# Editing a minibinder against a bacterial DNA polymerase

Target, a bacterial DNA polymerase (possibly a single domain): MTKPIVWVHGDCLSPYNPGLQKYPDAPAIWVWDEALIDEWQLSLKRVTFIYECLLELPVVIRRGDVAQEILAFAREHDGNLVVTANSPSPRFDDICNQIEGFIAVETLEVEPFFDYDGYIDLKRFSRYWKVAQNYVFE

Starting minibinder: GLREEIDNLEIEYEYLVKIGKIKSHKIFYVLIPARNSIDYLIESNIIDKEDIEAIEDMIKKVKEYFKKLLN

Every structure and outcome here is a computed prediction, and none comes from an assay.

## 1. Y65H

The Y65H variant is likely to bind the target about as well as the baseline, here the starting design. In binder helix 3, Y65 rests against target F137, and histidine does the same. The smaller, more polar ring seems sufficient for this contact. The baseline keeps Y65.

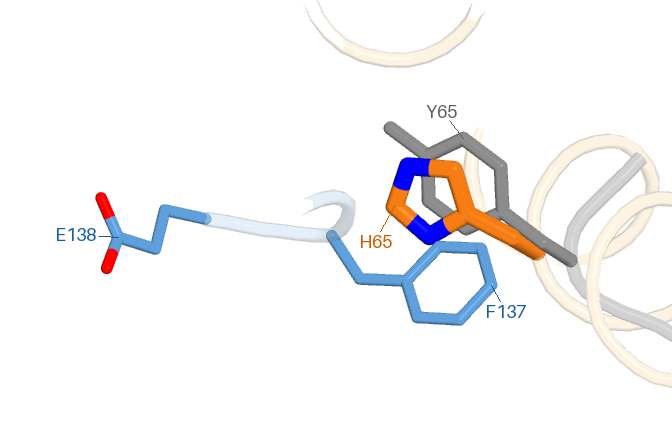
Y65H beside target F137 and E138, with the old side chain in gray, the new one in orange and target residues in blue. Only one of the repeated predictions is pictured each time, with dashes for its possible hydrogen bonds; the text follows the consensus of the predictions, so the two can differ.

## 2. D48P

Against the baseline, the D48P variant ties on predicted affinity. D48 sits in a binder loop and only grazes target K123, while proline makes no lasting contact. Binder D51 also loses its hydrogen bond to the backbone of target F125, at no evident cost. The edit is not kept.

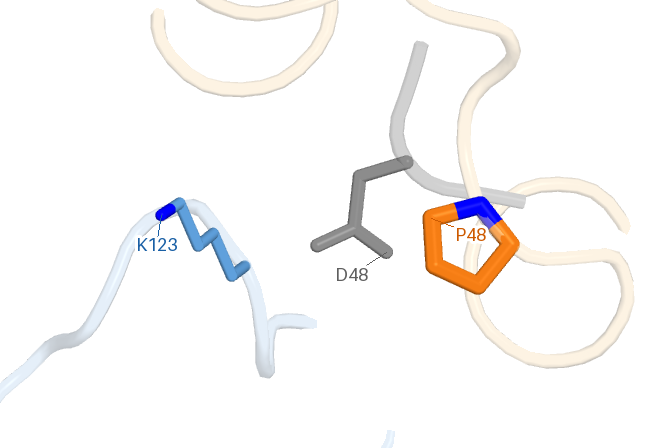
D48P shown with target K123.

## 3. E14L

E14L makes predicted binding stronger. In binder helix 1, E14 lies against target F49 but brings its negative charge close to target E56. Leucine keeps the F49 contact and also reaches target E52. Relief of charge repulsion, along with a nonpolar partner for the ring, plausibly explains the gain. Elsewhere, binder D7 gains a hydrogen bond to target S43, and binder R35 loses its salt bridge to target D11. E14L enters the baseline.

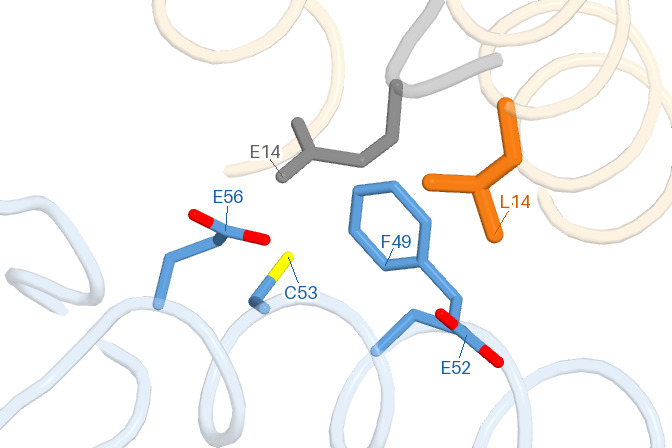
E14L with target F49, E52, C53 and E56.

## 4. A54F

The A54F variant is expected to bind about as well as the baseline. A54, in binder helix 3, already meets target F125, S126 and W129. Phenylalanine keeps these neighbors and extends to target K130, so there appears to be room for a ring but no reward for it. A54 stays.

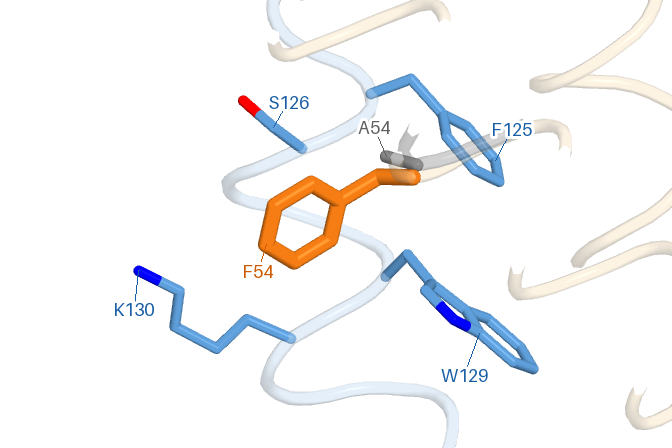
A54F with target F125, S126, W129 and K130.

## 5. A34E, Y40H and D51S

Against the baseline, the variant with A34E, Y40H and D51S loses on predicted affinity. In binder helix 2, A34 sits against target F125 and Y40 brushes target P88, but neither replacement holds a steady contact. In helix 3, S51 gives up the aspartate's salt bridge to target R124, though it hydrogen-bonds to the target backbone at K123, F125 and S126. The binder also shifts on the target.

A charge placed beside the F125 ring and the missing salt bridge are both plausible causes, and this step cannot separate the edits. None is kept.

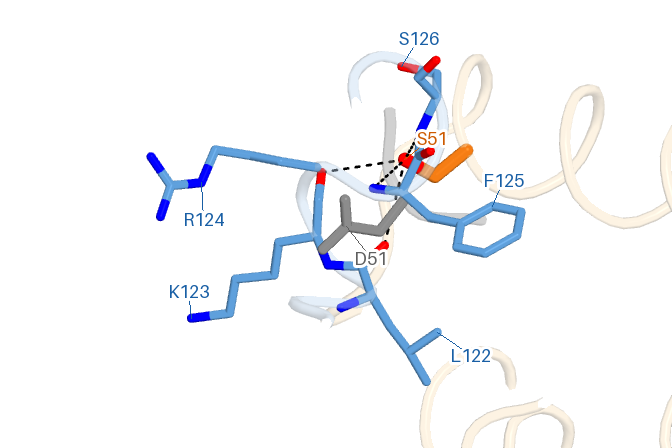
D51S with target L122, K123, R124, F125 and S126.

## 6. E10K

E10K makes modelled binding weaker. E10, in binder helix 1, lies against target R46 and F49 and forms a salt bridge with the arginine. Lysine finds no stable partner, the binder moves, and the hydrogen bonds from binder D7 and N8 to target S43 and K45 disappear. A positive charge is probably repelled by this basic stretch of the target. E10 stays.

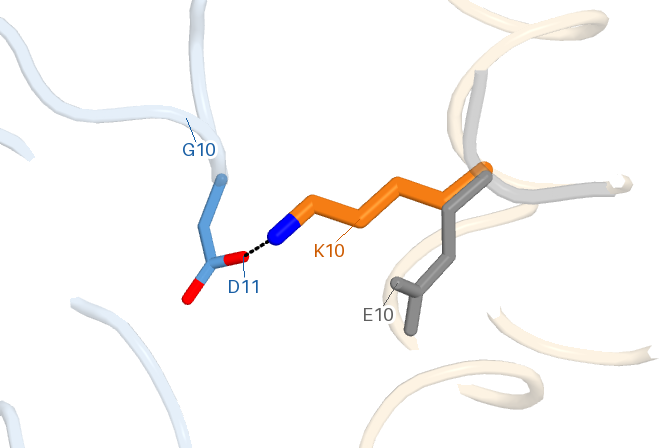
E10K with target G10 and D11, the old binder overlaid on the new pose.

## 7. F28K

The F28K variant is likely to bind the target far more avidly than the baseline. F28, in binder helix 2, contacts target F49 and C53. Lysine gives up C53 but still lies along F49, and it adds a salt bridge to target E56.

Lysine seems suited to this boundary between nonpolar and acidic surface, since its hydrocarbon stem can cover the ring while its charged tip meets the carboxylate. The gain comes even though binder E10 loses its salt bridge to target R46. F28K joins the baseline.

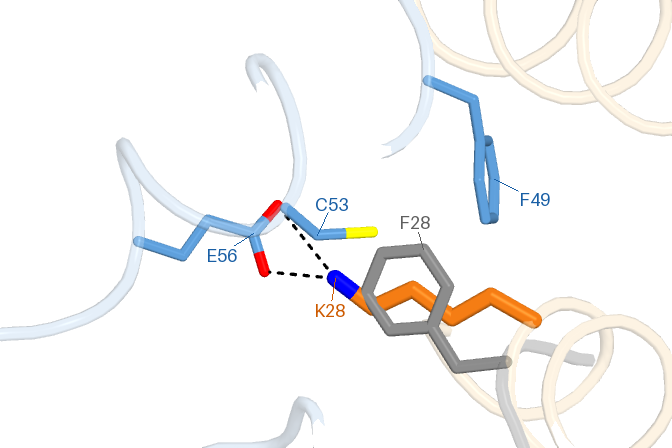
F28K with target F49, C53 and E56.

## 8. R35M, I42W and D51E

Against the baseline, the variant with R35M, I42W and D51E wins on computed affinity. In binder helix 2, R35 holds a positive charge next to target R46. Methionine removes that conflict and settles against target R46, F49 and I50. Further along, W42 keeps the isoleucine's contact with target W40 and adds Q41.

In helix 3, E51 retains the salt bridge to target R124 and the hydrogen bonds to target S126, and it also bonds to the backbone of target F125. Binder D7 and E10 gain salt bridges to target R46. Each edit could contribute, so this step alone credits none individually. All three enter the baseline.

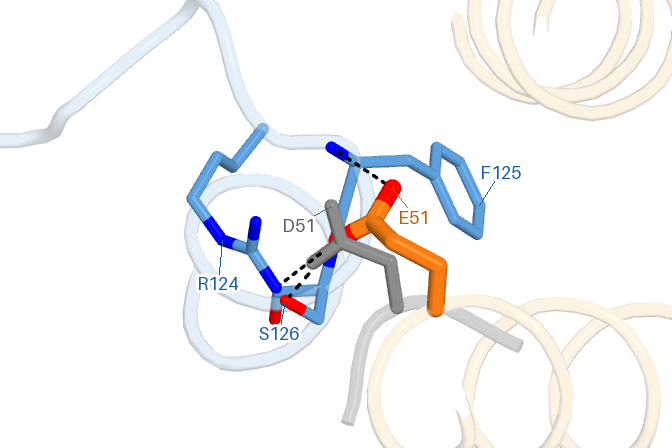
D51E with target R124, F125 and S126.

## 9. P33Q

P33Q leaves predicted binding about the same. P33, in binder helix 2, nestles against target F125 and Y128. Glutamine keeps both and hydrogen-bonds to the backbone of target L122, but the backbone of binder Y29 loses its bond to target Y128. The gains and losses may cancel. P33 stays.

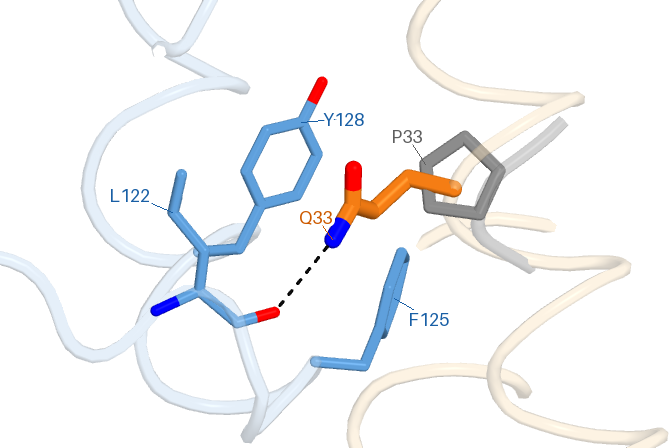
P33Q with target L122, F125 and Y128.

## 10. M35Y

The M35Y variant is expected to bind far less avidly than the baseline. Binder M35 fits against target R46, F49 and I50, whereas tyrosine has no settled contact. Its helix 2 neighbors suffer too: N36 loses a hydrogen bond to target D11, and D39 loses a salt bridge to target R46. The site probably accepts a slim, flexible chain more readily than a rigid ring. M35 stays.

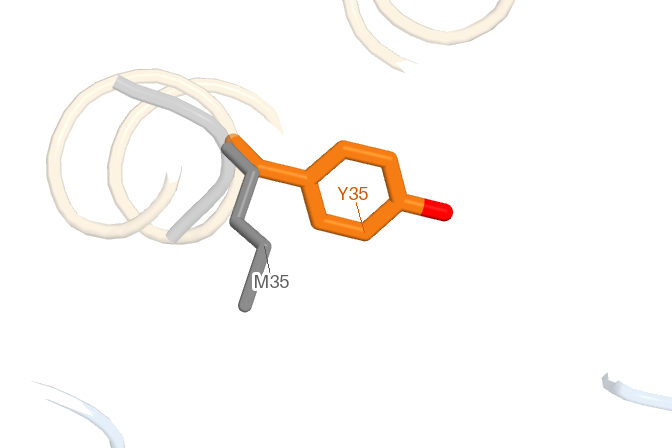
M35Y with the old binder overlaid on the new pose and no target residue near enough to draw.

## 11. E10Q, M35R and A54G

Against the baseline, the variant with E10Q, M35R and A54G loses on predicted affinity. Binder Q10 replaces the salt bridge to target R46 with a hydrogen bond. Binder R35 puts a positive charge back beside R46 and lacks the methionine's contacts with target F49 and I50. Binder G54 only skims target F125 and S126, where alanine sits snugly.

Renewed repulsion is a reasonable suspect, but glycine also tends to destabilize helices, and the edits are not separated here. The baseline is unchanged.

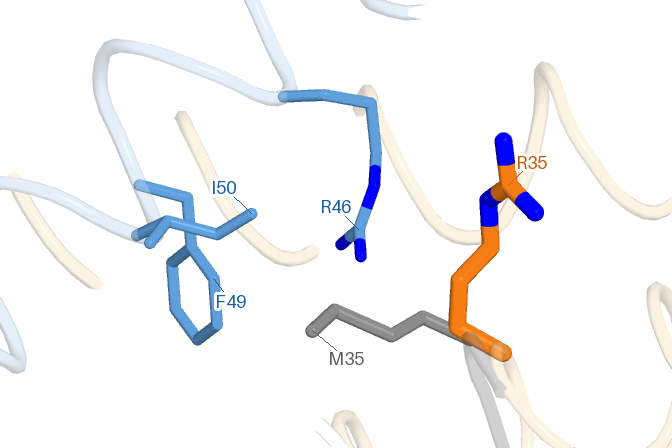
M35R with target R46, F49 and I50.

## 12. Y29R

Y29R makes no appreciable difference to modelled binding. Y29, in binder helix 2, covers target S14, P15, Y16 and F113. Arginine keeps Y16 and F113 and adds a hydrogen bond to the backbone of target E111, while its own backbone stays bonded to target Y128. The new polar contact may offset the reduced packing. Y29 stays.

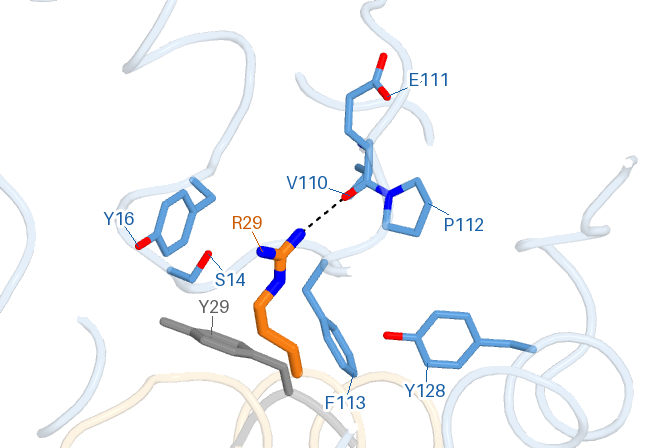
Y29R among target residues including S14, Y16, E111, F113 and Y128.

## 13. I11Y

The I11Y variant is predicted to bind about as well as the baseline. I11, in binder helix 1, touches target K45 and T48, and tyrosine touches only K45. The T48 contact appears dispensable, and the ring brings no advantage. I11 stays.

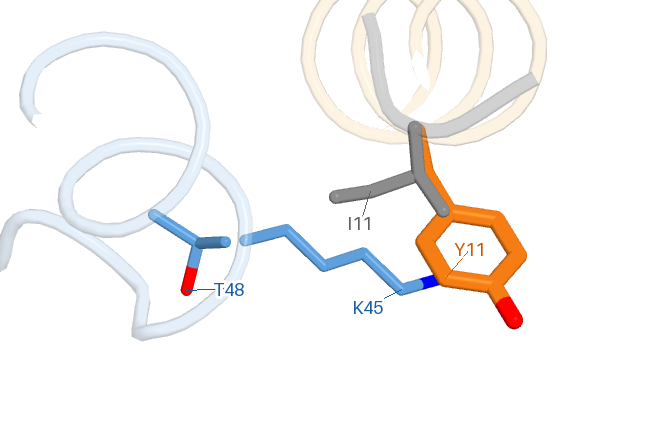
I11Y with target K45 and T48.

## 14. E50R

Against the baseline, the E50R variant ties on computed affinity. E50, in binder helix 3, forms a salt bridge with target R124 and leans on target S126. Arginine merely grazes S126. The charge reversal may be tolerated because binder D48 and E51 also pair with R124 in the baseline. The edit is not kept.

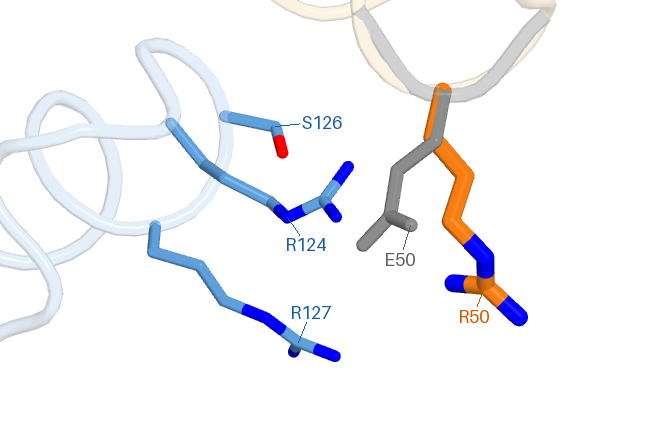
E50R with target R124, S126 and R127.

## 15. I11M, Y29I and E51I

Together, I11M, Y29I and E51I make predicted binding far weaker. Binder M11 keeps target K45 and T48 and adds F49. Binder I29 leaves target S14, P15 and Y16 for F114 and V136, while still touching F113. Binder I51 rests on target R124 but loses the salt bridge, along with the hydrogen bonds to target F125 and S126.

Removing that polar network is the most obvious chemical cost, although the other edits may share responsibility. None is carried forward.

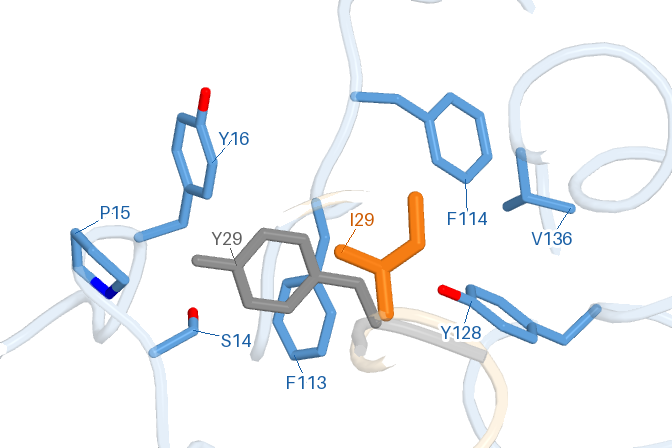
Y29I with target S14, P15, Y16, F113, F114, Y128 and V136.

## 16. E51D

The E51D variant is likely to bind the target less avidly than the baseline. Aspartate keeps the salt bridge to target R124 and the hydrogen bonds to target S126, but it no longer packs against S126 or bonds to the backbone of target F125. Farther away, binder M35 loses contact with target F49 and I50.

This reversal isolates one edit from step 8. The charge is unchanged, so glutamate's extra methylene seems to matter, perhaps by reaching the target backbone without pulling helix 2 out of place. E51 stays.

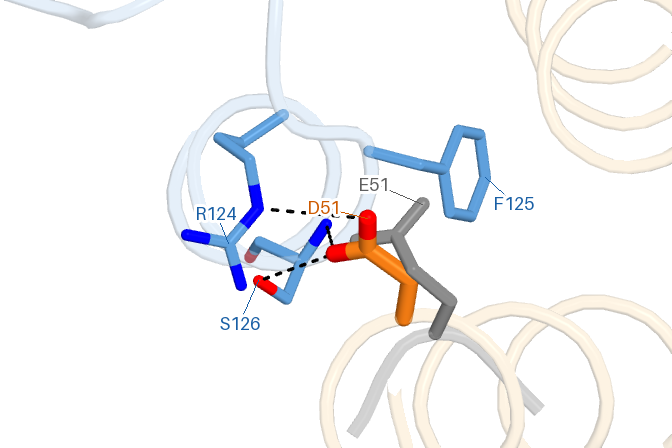
E51D with target R124, F125 and S126.

## 17. E10Q

Against the baseline, the E10Q variant ties on predicted affinity. Glutamine stays against target F49 and exchanges the salt bridge to target R46 for a hydrogen bond. A neutral polar partner apparently suffices, unlike the positive lysine of step 6. This also suggests that the loss in step 11 involves M35R, A54G or both. E10 stays.

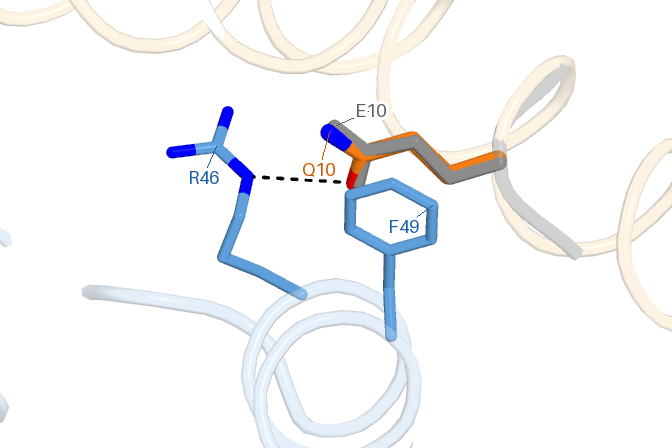
E10Q with target R46 and F49.

## The resulting design

The best design is the baseline from step 8, carrying E14L, F28K, R35M, I42W and D51E. It is predicted to bind far more strongly than the starting design, and its interface is modelled with confidence.

Final sequence: GLREEIDNLEIEYLYLVKIGKIKSHKIKYVLIPAMNSIDYLWESNIIDKEEIEAIEDMIKKVKEYFKKLLN

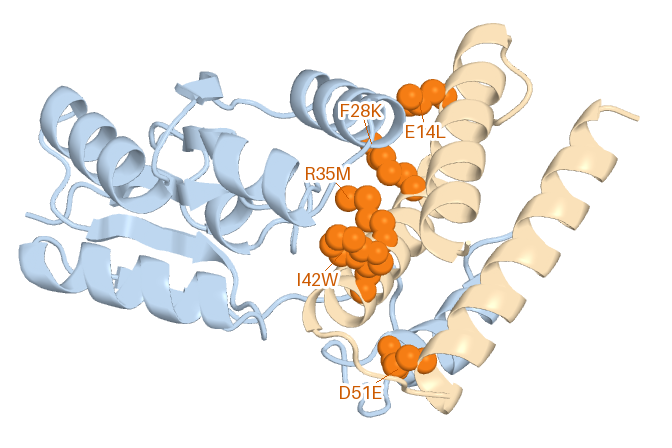
The whole final complex, with the target in pale blue, the binder in pale orange and the side chains that differ from the start as orange spheres.

## What this target wants from a binder

Around target F49, the predictions favor nonpolar packing that respects the neighboring charges. On the acidic side, near target E56, they prefer leucine to glutamate at binder position 14 and strongly prefer lysine to phenylalanine at 28. On the basic side, near target R46, they favor a flexible, uncharged methionine at binder position 35 and either glutamate or glutamine at 10.

At target R124, F125 and S126, they favor glutamate at binder position 51, which offers both a salt bridge and the reach to hydrogen-bond with the backbone. Binder A34, I55 and M58 supply nonpolar contact with F125, and binder W42 meets target W40, though none of these is tested alone. Binder positions 11, 29, 33, 48, 50, 54 and 65 each tolerate a substitution without predicted gain, even where it adds contacts.

The predictions argue against lysine at binder position 10, tyrosine at 35 and the shorter aspartate at 51. With less certainty, because the evidence comes from combined edits, they also discourage arginine at 35, glutamate at 34 and removing the carboxylate at 51.